Designing a minibinder against a Flavobacteriaceae DUF4625 protein

The site on this DUF4625 domain-containing protein from Flavobacteriaceae posed a mixed chemical problem. It combined a greasy helix, an acidic stretch and a patch of aromatic and aliphatic side chains, so a binder had to cover hydrocarbon while accommodating charges that are costly to remove from water.

Target sequence: MKRCIFLIAVLVLANFSCTDQDDDLAAVNIRVKNVSGLVFDSVLVGESTEAFTDLVPDDYSEYQEFDTAYTYAFIQITSGEEIYTLQPIDFVGETPLPFGFYTYELDVTDTGTVLLTFVID

Starting binder, 72 residues: SEEREKREREDILLIIYHIILIIGSILILIIYGDGELSEKQKLILYILIIINTYKIIKITKRIIQYRELAQQ

All structures were computed, and every verdict on binding was a prediction drawn from a modelled interface, with nothing measured. The binder had two helices joined by a loop. Each mutant of it was made from, and compared with, the best design so far, called the reference. Residues below belong to the binder unless assigned to the target.

Mutant 1 combined Glu36Asn and Leu37Ile in the loop, where Glu36 grazed target Met1 and Cys4, and Leu37 rested on that cysteine. The modelled interaction was about the same, and the starting design remained the reference. The mutant could not be placed reliably, leaving its contacts unknown.

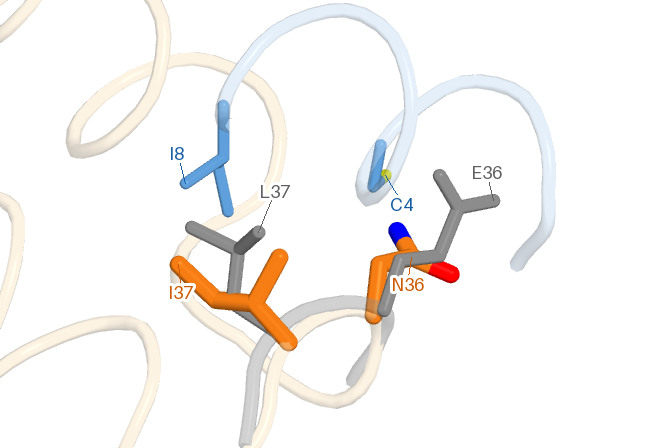
Leu37Ile and Glu36Asn near target Cys4 and Ile8, with old side chains gray, new ones orange and target residues blue. In every panel, a dashed line is a polar contact in that particular model; the text goes by what most predictions agree on, which may be fewer bonds.

Mutant 2 carried Tyr17His and Gln41Glu. Tyr17, in the first helix, hydrogen-bonded to the backbone of target Ala14 and lay against target Cys18, while Gln41, in the second, met target Ile8. The modelled interaction hardly moved, so neither mutation was kept. His17 and Glu41 retained the packing, and the lost hydrogen bond seemed dispensable.

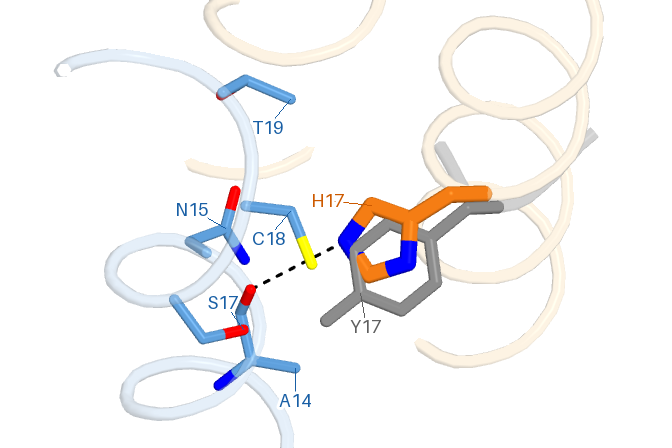
Tyr17His with target Ala14, Asn15 and Cys18.

Mutant 3 paired Tyr32Asp with Leu45Phe, replacing residues that covered target Cys4 and Ile8, respectively. This weakened the modelled interaction, and the pair was dropped. No dependable pose emerged, but a carboxylate beside the greasy helix or a ring too bulky for the leucine's place could have been responsible.

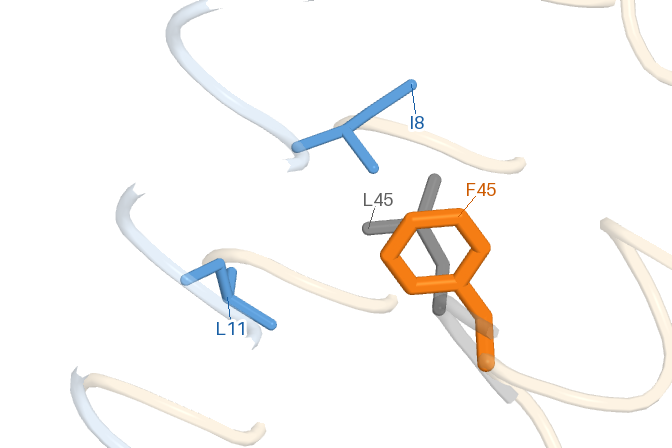
Leu45Phe with target Ile8 and Leu11.

Mutant 4 introduced Tyr17Arg and Lys55Arg. Tyr17 touched target Ala14 and Cys18, and Lys55 formed a salt bridge from the second helix to target Asp22. With the modelled interaction essentially unchanged, the reference stayed. Arg17 kept target Cys18 and hydrogen-bonded to target Gln21, while Arg55 preserved the bridge and reached target Thr19. These exchanges apparently offered no net advantage.

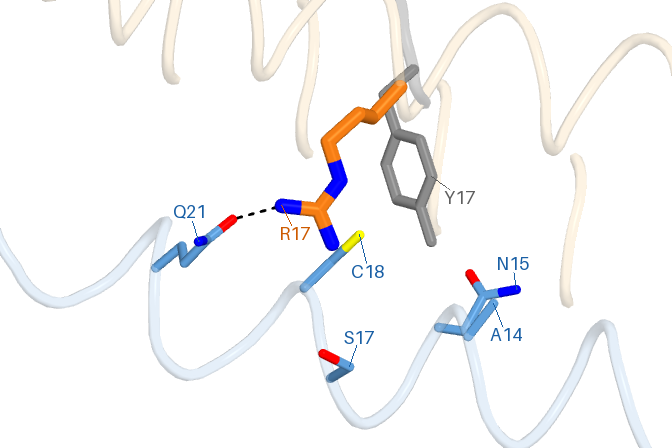
Tyr17Arg with target Ala14, Cys18 and Gln21.

Mutant 5 contained Glu10Gln, at a first-helix position without a steady partner, and Ala70Thr, where the alanine brushed target Ile120 near the binder's end. The modelled interaction held level, and neither was adopted. Gln10 still had no partner, and Thr70 made fuller contact with the isoleucine, perhaps too peripheral to matter.

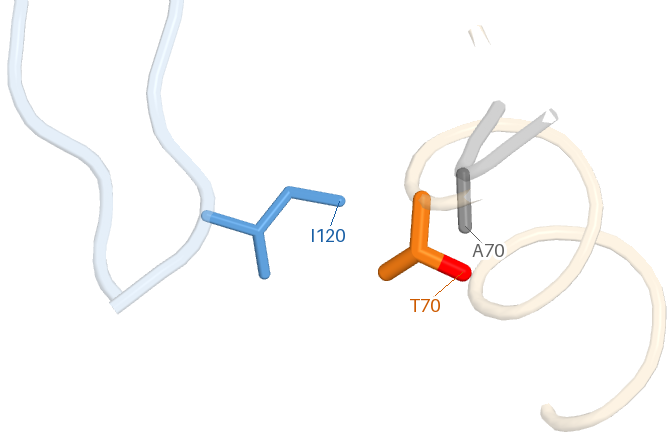
Ala70Thr beside target Ile120.

Mutant 6 brought together Arg7Leu, Leu21Val, Lys55Met and Ile59Met. Arg7 hydrogen-bonded to the backbone of target Asp121, and Leu21 skimmed target Leu11, Ala14 and Asn15. Lys55 paired with target Asp22, which Ile59 touched lightly. The modelled interaction got weaker, and the set was discarded. The pose was uncertain, though removing positive charges near an acidic surface was a plausible cost.

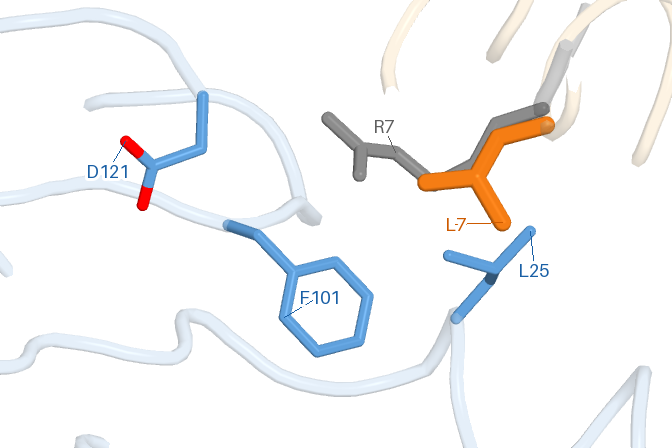
Arg7Leu, laid onto the reference's pose, with target Leu25, Phe101 and Asp121.

Mutant 7 altered the second helix with Arg62Ala and Tyr66Met. Arg62 only just reached target Asp22, and Tyr66 hydrogen-bonded to the backbone of target Phe99. The modelled interaction got stronger, making this the new reference. Ala62 had no steady contact, while Met66 settled against target Tyr102. A flexible, nonpolar chain may have suited the aromatic patch, although the arginine's removal could also have contributed.

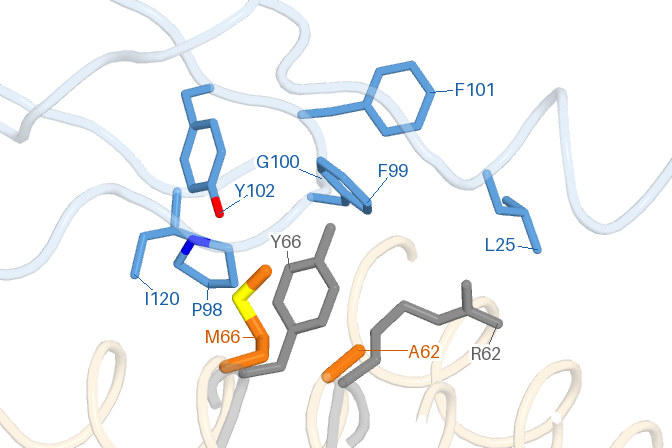
Tyr66Met and Arg62Ala with target Pro98, Phe99 and Tyr102.

Mutant 8 carried Leu37Asn, Gln65Glu, Met66Phe and Ala70Pro. The old residues met target Cys4, Pro98, Tyr102 and, faintly, Ile120, in that order. A much weaker modelled interaction ruled the set out. With no trustworthy pose, the cause was open: proline could have disrupted the helix end, and the other mutations put polarity, charge or a rigid ring at largely nonpolar contacts.

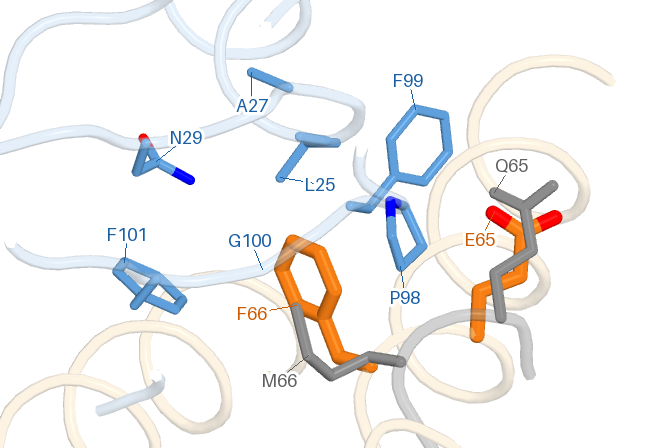
Met66Phe and Gln65Glu with target Pro98, Phe99 and Phe101.

Mutant 9 combined Tyr32Phe, Glu36Asp, Leu48Ala and Asn52Gln. Tyr32 lay on target Cys4, and Glu36 grazed it and target Met1. In the second helix, Leu48 covered target Leu11 and Asn15, and Asn52 hydrogen-bonded to that asparagine. The modelled interaction weakened, so none was retained. Phe32, Asp36 and Gln52 reproduced the old contacts, but Ala48 only brushed target Asn15, and Leu45 lost target Ile8. Thinner coverage of the greasy helix was the likeliest explanation.

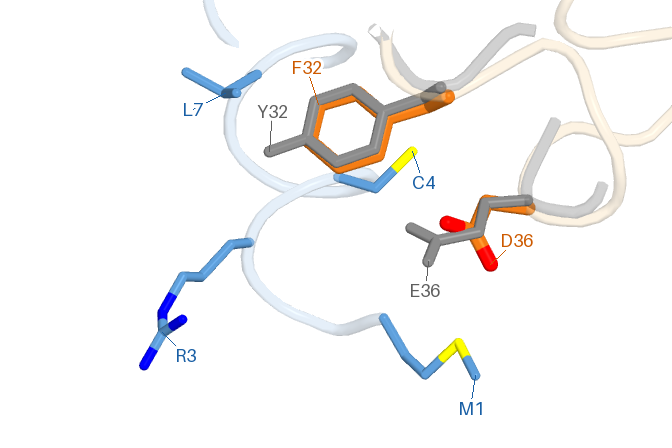
Tyr32Phe and Glu36Asp with target Met1, Cys4 and Leu7.

Mutant 10 paired His18Gln with Lys58Tyr. His18, in the first helix, lightly touched target Cys18 and Asp22, while Lys58, in the second, had no steady partner. The modelled interaction became far stronger, and this mutant took over as the reference. Gln18 grazed target Asn15, and Tyr58 hydrogen-bonded to the backbone of target Leu25. Arg7 gained target Asp24, and Asp11 met target Leu25, despite approaching the like charge of target Asp24. Lys55 lost its bridge to target Asp22. The tyrosine may have anchored a better arrangement of the acidic stretch, but it was not tested alone.

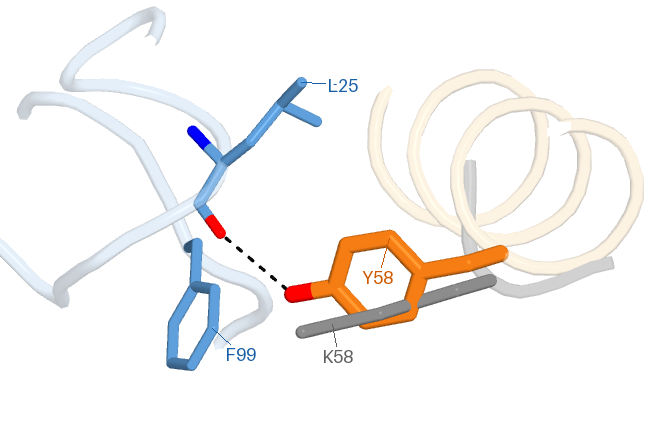
Lys58Tyr with target Leu25 and Phe99.

Mutant 11 carried Tyr17Phe, removing the hydroxyl bonded to the backbone of target Ala14, and Leu37Ile, beside target Cys4. The modelled interaction came out weaker, and the reference stood. Phe17 leaned on that alanine, Ile37 kept the cysteine, and Lys55 gained a hydrogen bond to the backbone of target Asn15. The contacts did not explain the decline, since earlier mutants had tolerated both Ile37 and loss of the tyrosine's bond.

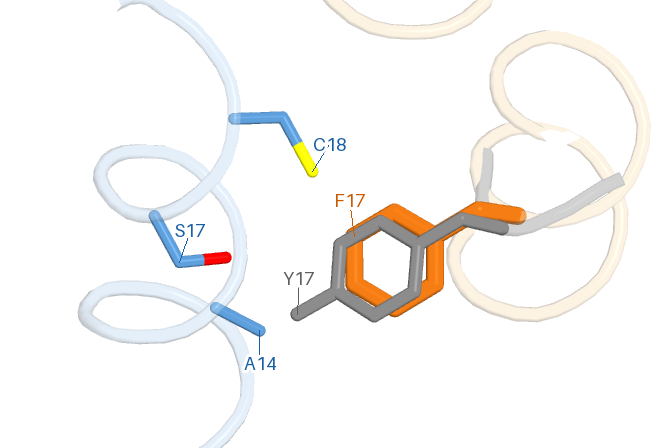
Tyr17Phe with target Ala14, Ser17 and Cys18.

Mutant 12 comprised Arg7Leu, Leu45Met, Leu69Trp and Ala70Asn. Arg7 lay against target Asp24 and Phe101 and bonded to the backbone of target Asp121, while Leu45 covered target Ile8. Leu69 nestled among target Leu97, Pro98, Tyr102, Phe118 and Ile120, with Ala70 just touching the last. The modelled interaction weakened sharply, and all were rejected. Its pose was unreliable, but tryptophan may have overfilled the leucine's pocket, and the arginine's polar contact could not have survived.

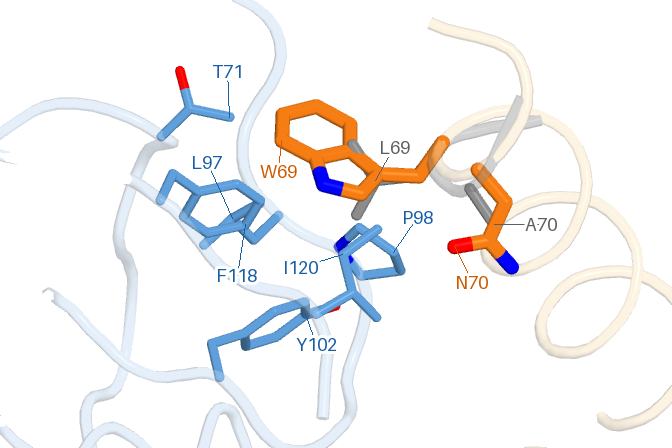
Leu69Trp and Ala70Asn, laid onto the reference's pose, with target Leu97, Pro98, Tyr102, Phe118 and Ile120.

Mutant 13 introduced Glu3Asn, Leu21Lys, Ile28Val and Gln65Ala. Glu3 had no steady partner, Leu21 rested on target Ala14 and Asn15, Ile28 covered target Leu7 and Leu11, and Gln65 met target Pro98. The modelled interaction strengthened, and all four entered the reference. Lys21 kept the leucine's contacts while adding a hydrogen bond to target Asn15 and a salt bridge to target Asp20. Asn3 brushed target Asp121, Val28 retained only target Leu7, and Ala65 stayed on the proline. Asp11 and Leu14 gained contacts around target Asp22, while Tyr17 lost its hydrogen bond. Lysine's hydrocarbon stem and charged tip plausibly suited the boundary between greasy and acidic surfaces, though its share was not isolated.

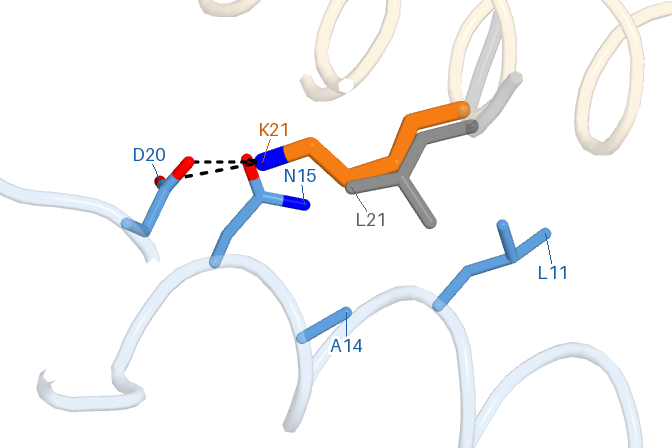
Leu21Lys with target Ala14, Asn15 and Asp20.

Mutant 14 combined Leu14Met, Leu37Ile, Tyr58Trp and Met66Leu. Leu14 spanned target Asp20, Gln21 and Asp22, Leu37 met target Cys4, Tyr58 bonded to the backbone of target Leu25, and Met66 lay on target Tyr102. The modelled interaction was much weaker, leaving the reference in place. Ile37 held its contact, but Met14 kept only target Asp20, Trp58 traded the hydrogen bond for contact with target Phe99, and Leu66 merely skimmed target Pro98 and Tyr102. Arg7 also lost its partners. These losses probably outweighed small gains at Tyr17 and Val28.

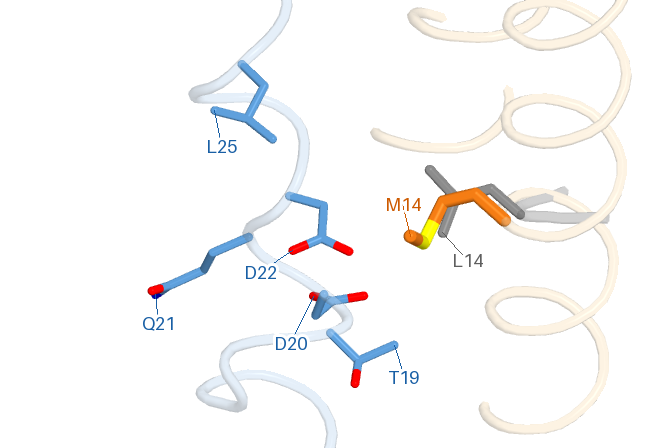
Leu14Met with target Asp20, Gln21 and Asp22.

Mutant 15 paired Glu10Ser with Ala70Asp. Glu10 sat near the like charge of target Asp22, and Ala70 grazed target Ile120. The modelled interaction fell off steeply, and neither was carried forward. Neither new residue had a steady contact. Arg7 left its partners for the backbone of target Phe99, while Asn3 engaged target Ile120 and Asp121. An added carboxylate near the target's acidic terminus may have unsettled this region, outweighing any relief of repulsion.

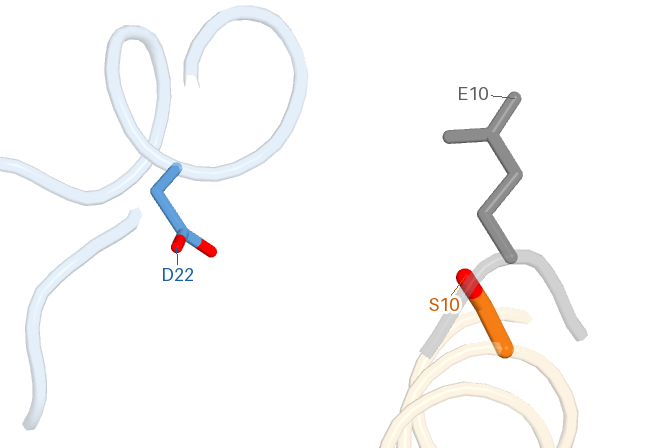
Glu10Ser beside target Asp22.

Mutant 16 carried Leu48Val and Tyr58Leu. Leu48 covered target Leu11 and Val12, and Tyr58 bonded to the backbone of target Leu25. The result was a far weaker modelled interaction, and both were set aside. Val48 only brushed target Val12 and Asn15, and Leu58 found no steady partner. Arg7 lost target Asp24, and Asp11 its backbone hydrogen bond with target Asp22. Valine was probably too short, and leucine could not replace the tyrosine's hydroxyl.

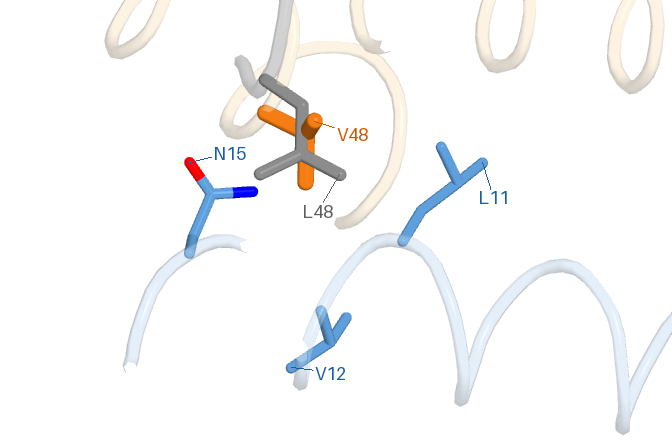
Leu48Val with target Leu11, Val12 and Asn15.

Mutant 17 contained Arg7Leu, Glu10Arg, Val28Ala and Leu48Val. Arg7 engaged target Asp24, Phe101 and Asp121, Glu10 sat near target Asp22, Val28 touched target Leu7, and Leu48 covered target Leu11 and Val12. The modelled interaction weakened greatly, and the reference was retained. Leu7 and Arg10 both met target Leu25, and Arg10 formed a salt bridge with target Asp22. However, Ala28 and Val48 largely withdrew from the greasy helix, and Asp11 lost its hold on the acidic stretch. The new bridge apparently could not compensate.

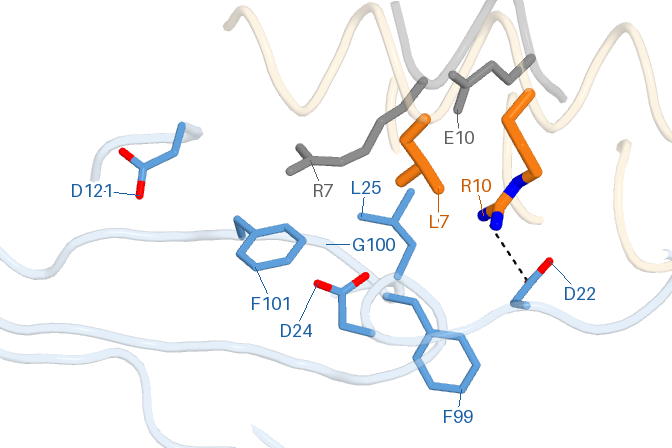
Arg7Leu and Glu10Arg with target Asp22, Asp24, Leu25, Phe101 and Asp121.

Mutant 13 was the best design overall, with a confidently predicted interface and a modelled interaction far stronger than the starting one. It had accumulated Glu3Asn, His18Gln, Leu21Lys, Ile28Val, Lys58Tyr, Arg62Ala, Gln65Ala and Tyr66Met.

Final binder: SENREKREREDILLIIYQIIKIIGSILVLIIYGDGELSEKQKLILYILIIINTYKIIYITKAIIAMRELAQQ

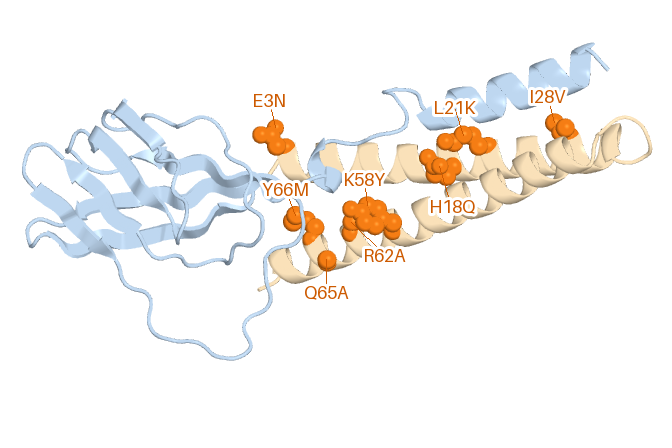
The final complex, with the target pale blue, the binder pale orange and side chains that differ from the start as orange spheres.

Since mutations always came in groups, preferences at single positions remained inferences. Along the target's greasy helix, the predictions favored nonpolar coverage from Val28, Tyr32, Leu37, Leu45 and Leu48, with Asn52 hydrogen-bonding to target Asn15. At the aromatic patch they favored flexible Met66 against target Tyr102 and a leucine-sized residue at 69. Around the acidic stretch they favored Leu14 for packing, and side chains that joined hydrocarbon to a polar tip: Lys21 and Lys55 at target Asp20, Tyr58 at the backbone of target Leu25, and Arg7 between target Asp24, Phe101 and Asp121.

The predictions disfavored every combination that shortened Leu48, put leucine at 7, replaced Tyr58 or Met66, or placed proline, asparagine or aspartate at 70. Nor did they reward the mutants that removed the like-charge pairing at Glu10, so an apparent local repair was no substitute for preserving contacts across all three surfaces.